# Mutating a minibinder against an ACT domain-containing protein

The target was an ACT domain-containing protein from Thermoprotei.

Target sequence: MPRKKTSEDEEKITVADAVRIAVTNRASYLECLRDGVVNYTWLAEKIMNDVERITKKKKVNIDAVKAALIRFQQDLQQEETTQRTTVGYVISKSTTELQNDITVITMKKEVVERRFEQLFKLAGETRFFNLNQGKKVYTIVISSEDVPELLRVFDKKEVLDKLDNQSAIIIISPYEIVNTPGVVSFITRLLYVNGVNITQLNSSYTDTILILPKEQALKAYHILEETIEEFRSMIKTPITT

Starting binder sequence: SRERRARNALRAAFQLLQAAKRSGRISPERFEEAAEALAELFRSENDEDFFERLEEFLRAVFGLLQ

All structures and binding effects described here were computed, not measured, and may be mistaken.

## Trial 1: Q15Y and L58F

The mutations Q15Y in binder helix 1 and L58F in helix 3 gave a poorer predicted binder. Neither this variant nor the starting design could be placed reliably on the target, so contacts could not explain the difference. The starting design remained the parent.

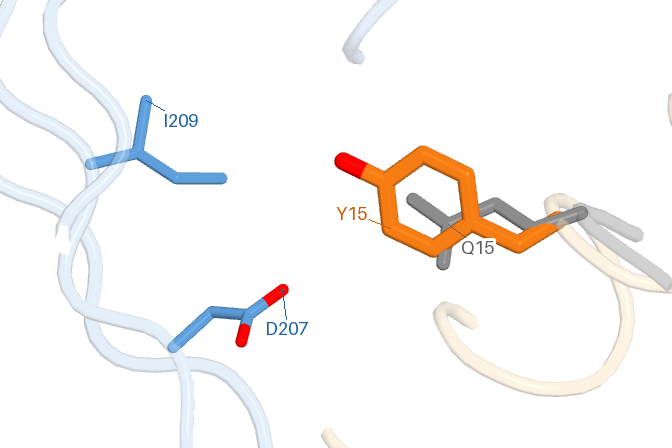
Q15Y near target D207 and I209, with the old binder overlaid on the new pose (old side chain gray, new orange, target residues blue). Each close-up shows one of several predicted models, with close polar atoms joined by dashes; only those that persist from model to model count as bonds in the text.

## Trial 2: R7K and S23D

With R7K and S23D, both in helix 1, predicted affinity fell. The first kept a positive charge and the second added a negative one, but the binding position was still uncertain and the cause unclear. Both were discarded.

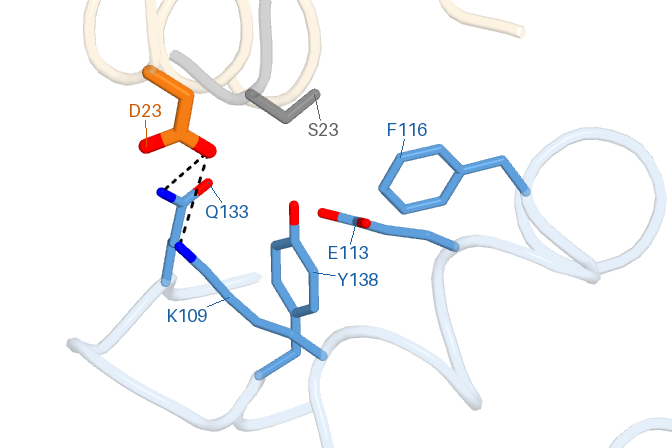
S23D with target K109, E113, F116, Q133 and Y138.

## Trial 3: F14Y and R25H

Combining F14Y in helix 1 with R25H in the following loop produced a better predicted binder. A well-defined pose now emerged, with Y14 against target S204 and Y205, and H25 grazing target E113. Tyrosine's hydroxyl may have suited those polar neighbors, although either mutation could have been responsible. This variant became the parent.

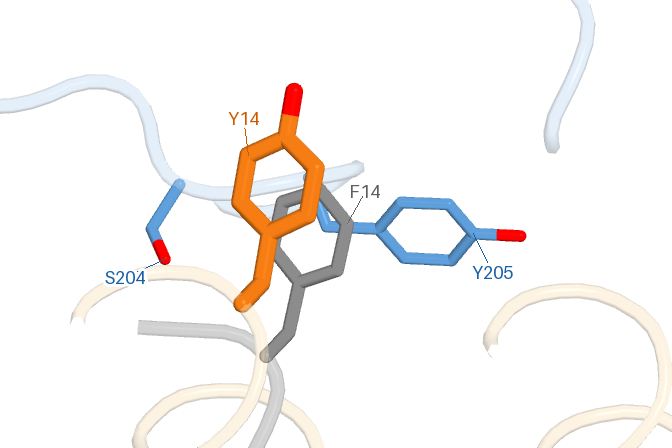
F14Y with target S204 and Y205.

## Trial 4: R4W and A12N

The helix 1 pair R4W and A12N ranked far lower. In the parent, R4 had brushed target E97 and Q99, while A12 rested on target F129. The variant had no dependable pose. Losing a positive charge near E97 or crowding a polar amide against F129 could each have contributed, and neither mutation was kept.

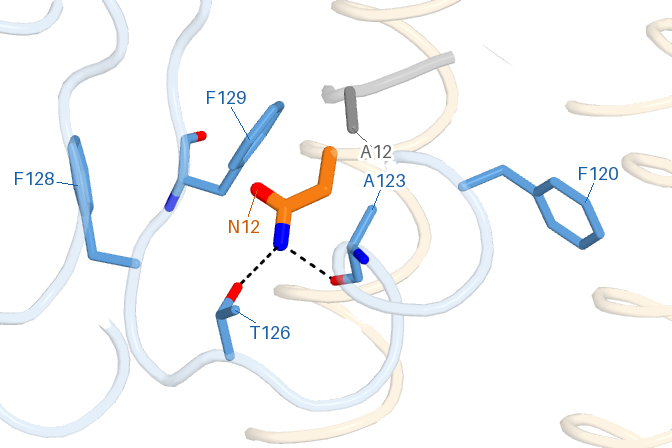
A12N with target F120, A123, T126, F128 and F129.

## Trial 5: E55A

E55A, in helix 3, was predicted to bind worse. E55 had formed a salt bridge with target K121, which alanine could not replace, and the pose became uncertain. This suggested that an acidic partner for K121 helped anchor the helix. E55 was retained.

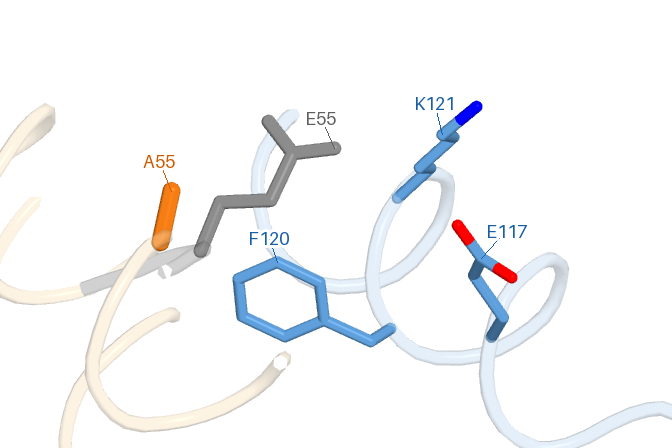
E55A with target E117, F120 and K121.

## Trial 6: A13G

Predicted affinity rose with A13G in helix 1. Alanine and glycine both made only glancing contact with target F120, but binder L38 now packed against target Y205 and binder V61 against F120. Glycine usually destabilizes a helix, yet removing the methyl group may have let the binder settle more snugly. G13 was carried forward.

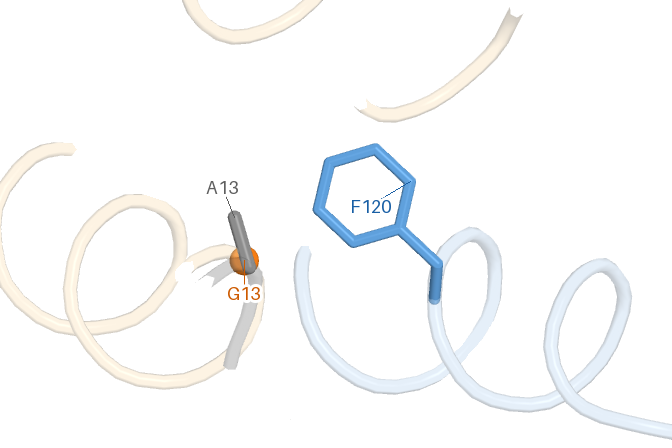
A13G with target F120.

## Trial 7: L38F and F62E

L38F in helix 2 and F62E in helix 3 together gave a much better predicted binder. F62 had lain against target E117, F120 and K121. E62 still packed on the last two and formed a salt bridge with K121, plausibly outweighing its closeness to the negatively charged E117.

Meanwhile, F38 did not hold the contact L38 had made with target Y205. Binder Y14 left target S204 and Y205, and binder Q15 lost a hydrogen bond to S204. The new salt bridge was an appealing explanation for the gain, but F62E was never tested alone. Both mutations entered the parent.

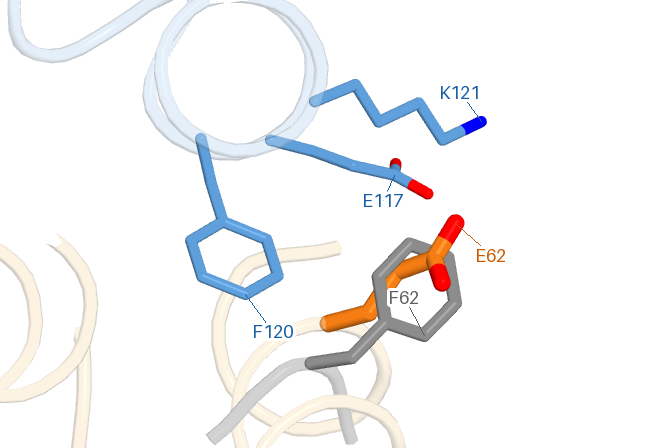
F62E with target E117, F120 and K121.

## Trial 8: R22V

R22V in helix 1 left predicted affinity essentially unchanged. Arginine had packed against target Q133, which the shorter valine hardly reached, so that contact apparently mattered little. The parent was kept.

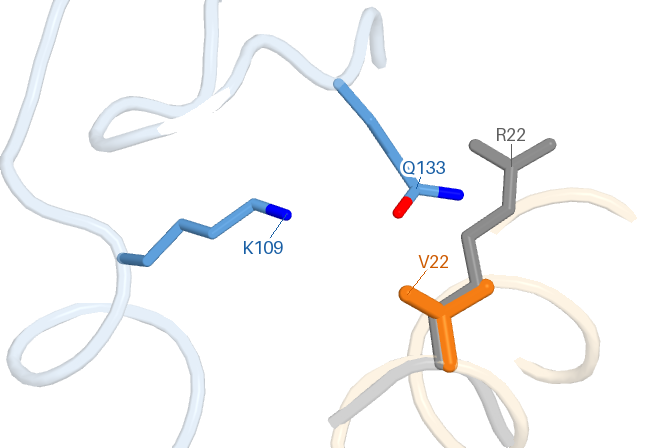
R22V with target K109 and Q133.

## Trial 9: L16I and R22S

The variant carrying L16I and R22S, both in helix 1, was expected to be a stronger binder. Like leucine, I16 packed on target F116, L119 and F120, but it exchanged target L131 for F129. S22 only skimmed target Q133, while binder A19 gained packing there.

Isoleucine's earlier branch point may have fitted this hydrophobic patch better, though a contribution from serine could not be excluded. The pair was adopted.

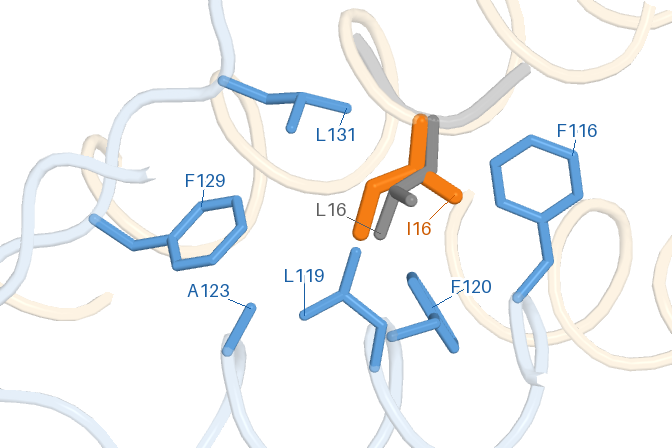
L16I with target F116, L119, F120, A123, F129 and L131.

## Trial 10: N46D

N46D, in the loop between helices 2 and 3, ranked level with the parent. Neither residue made lasting contact with the target. Binder Q15 regained its hydrogen bond to target S204 without evident benefit, and the mutation was dropped.

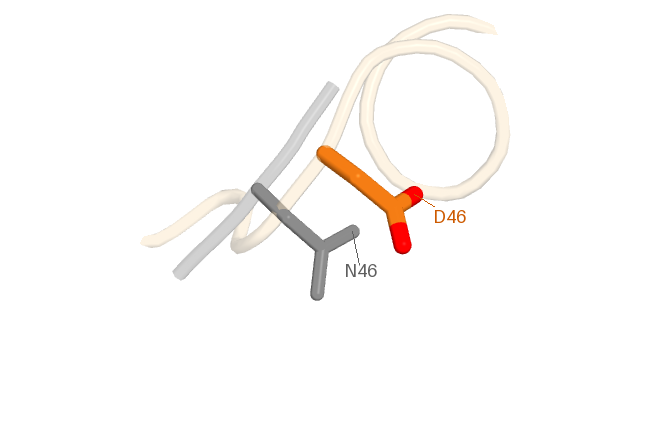
N46D, with no target residue near enough to show.

## Trial 11: A12S and A19N

Introducing A12S and A19N into helix 1 made a much poorer predicted binder. S12 still lay on target F129. A19 had packed against target F116, Q133 and Y138, whereas N19 packed against F116, L131 and Y138 and hydrogen-bonded to Q133.

Polar groups shed water when they are buried, and the new hydrogen bond may not have repaid that cost on these largely aromatic surfaces. Both alanines stayed.

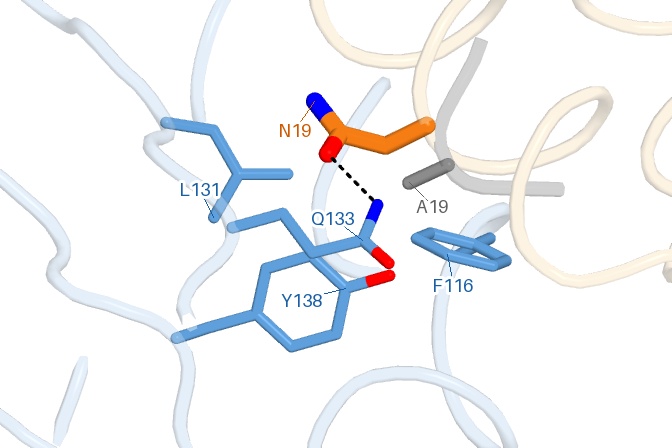
A19N with target F116, L131, Q133 and Y138.

## Trial 12: R43F

R43F in helix 2 made no appreciable difference to predicted binding. Neither side chain engaged the target consistently, so the aromatic ring seemingly had little to offer. It was not carried forward.

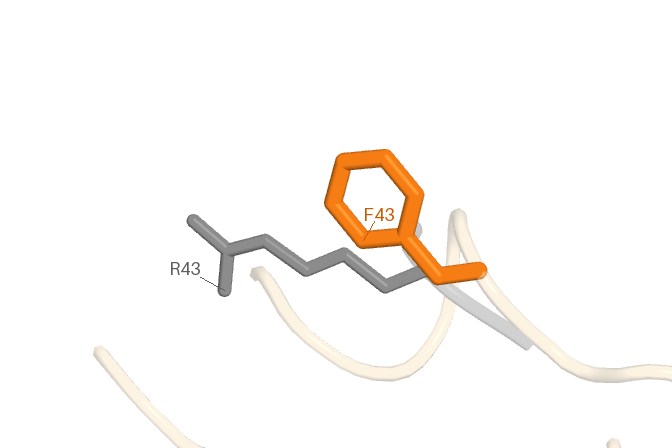
R43F, with no target residue within drawing distance.

## Trial 13: A37L and A39R

The helix 2 mutations A37L and A39R ranked higher. Position 37 had no persistent target contact before or after, and R39, like A39, merely grazed target Y205. Binder R11 also lost its packing on target I209. These contacts did not account for the improvement, but the variant became the parent.

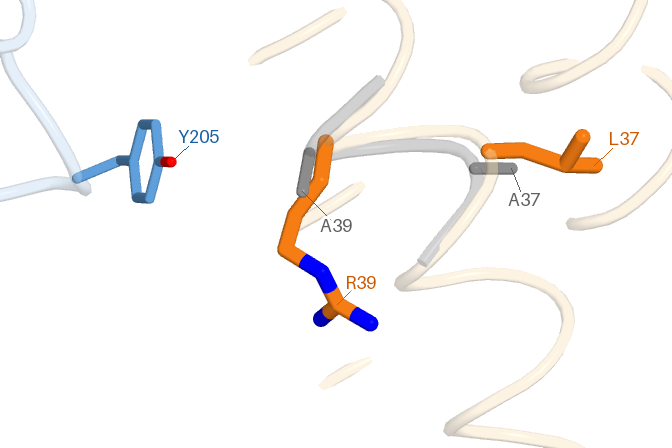
A39R and A37L with target Y205.

## Trial 14: N8Y and I16Y

Predicted affinity fell sharply with N8Y and I16Y in helix 1. N8 had hydrogen-bonded to the target backbone at A123, T126 and F129 and to the T126 side chain, while packing on target F128. I16 had occupied the hydrophobic patch around target F116 and F120.

The variant could not be positioned with confidence. Tyrosine probably could not reproduce the compact amide's hydrogen bonds, and may have been too bulky at position 16. Both mutations were rejected.

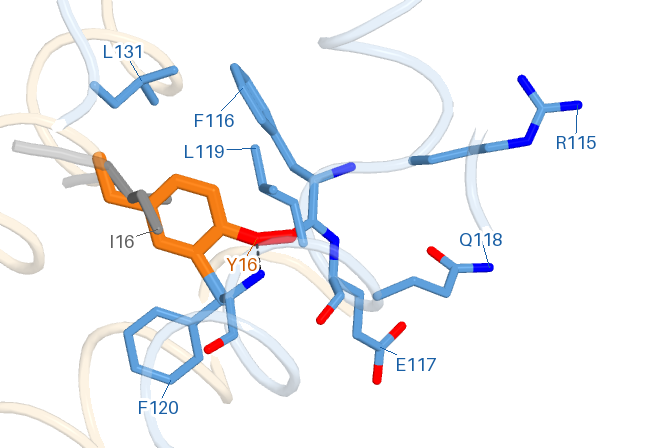
I16Y with target R115, F116, E117, Q118, L119, F120 and L131.

## Trial 15: R43F and E52R

Pairing R43F in helix 2 with E52R in helix 3 gave about the same predicted affinity. This time F43 packed on target Y175, while position 52 had no stable target contact with either charge. The added aromatic contact brought no net gain, and the parent stood.

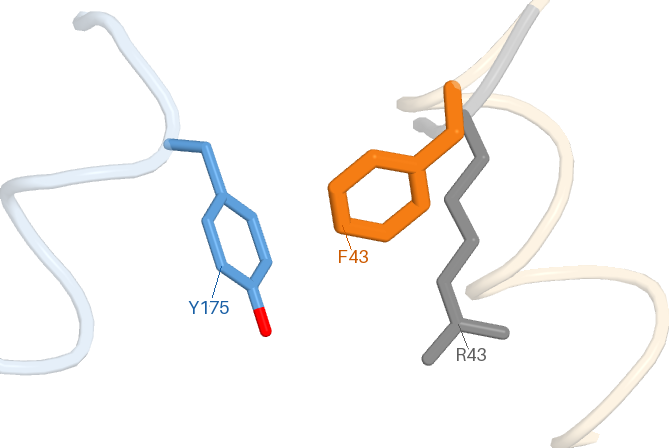
R43F with target Y175.

## Trial 16: G13Y and A19S

G13Y with A19S, both in helix 1, was predicted to bind far worse. Y13 packed against target F120 and G124, where glycine had only brushed F120. S19 kept target F116 and Y138 but lost Q133.

Binder R11 regained packing on target I209 but lost its hydrogen bond to the F129 backbone. Binder N8 lost its bonds to the target A123 backbone and T126 side chain. The large ring may have wedged helix 1 out of position, although serine could also have contributed. Neither mutation was kept.

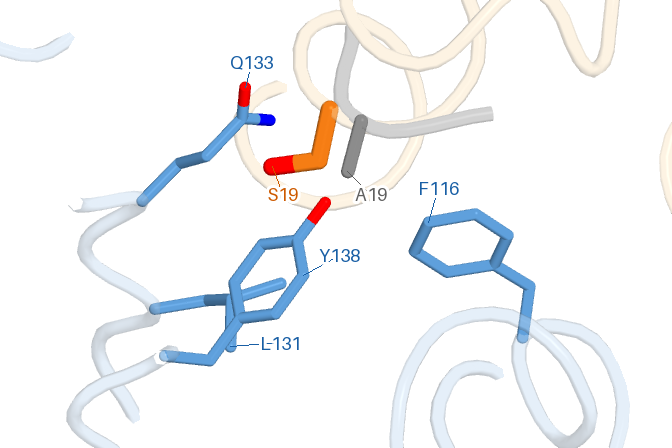
A19S with target F116, L131, Q133 and Y138.

## The final design

The best design came from trial 13. It carried A13G, F14Y, L16I, R22S, R25H, A37L, L38F, A39R and F62E, had a confidently modelled interface, and ranked far above the starting design.

Final binder sequence: SRERRARNALRAGYQILQAAKSSGHISPERFEEAAELFRELFRSENDEDFFERLEEFLRAVEGLLQ

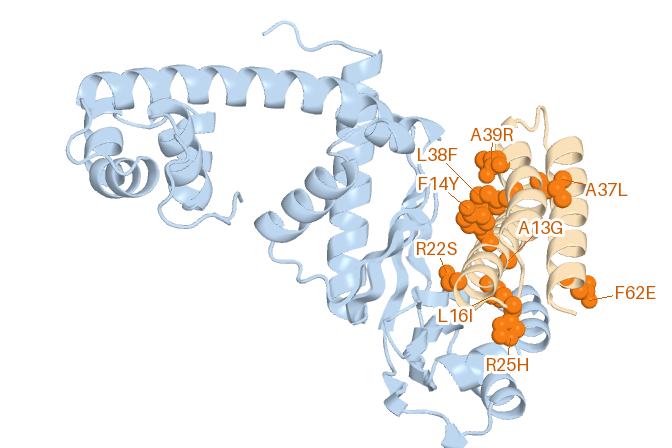
The final complex, with the target pale blue, the binder pale orange and side chains that differ from the start as orange spheres.

## What the predictions favored

The predictions favored nonpolar side chains over the target's hydrophobic patch. Binder I16 packed on F116, L119, F120 and F129, flanked by small residues at binder positions 12, 13, 19 and 20. From helix 3, L58, V61 and L65 also covered target F120. In the final model, binder F38 and F42 lay against target Y205.

Polar residues with well-placed partners surrounded this patch. The amide of binder N8 bonded to the target backbone at A123, T126 and F129, and binder Q15 bonded to target N130 and the L131 backbone. Binder R4 and R7 paired with target E97, and binder R11 with target D207. Target K121 appeared to favor an acidic partner, supplied by binder E55 early on and E62 in the final design.

The changes to avoid were loss of E55, tyrosine at binder positions 8, 13 or 16, and polar replacements for A12 or A19. Except for E55A, these were tested only in pairs, so their individual costs remained uncertain. Single mutations at binder positions 22, 43 and 46 made little difference to predicted binding.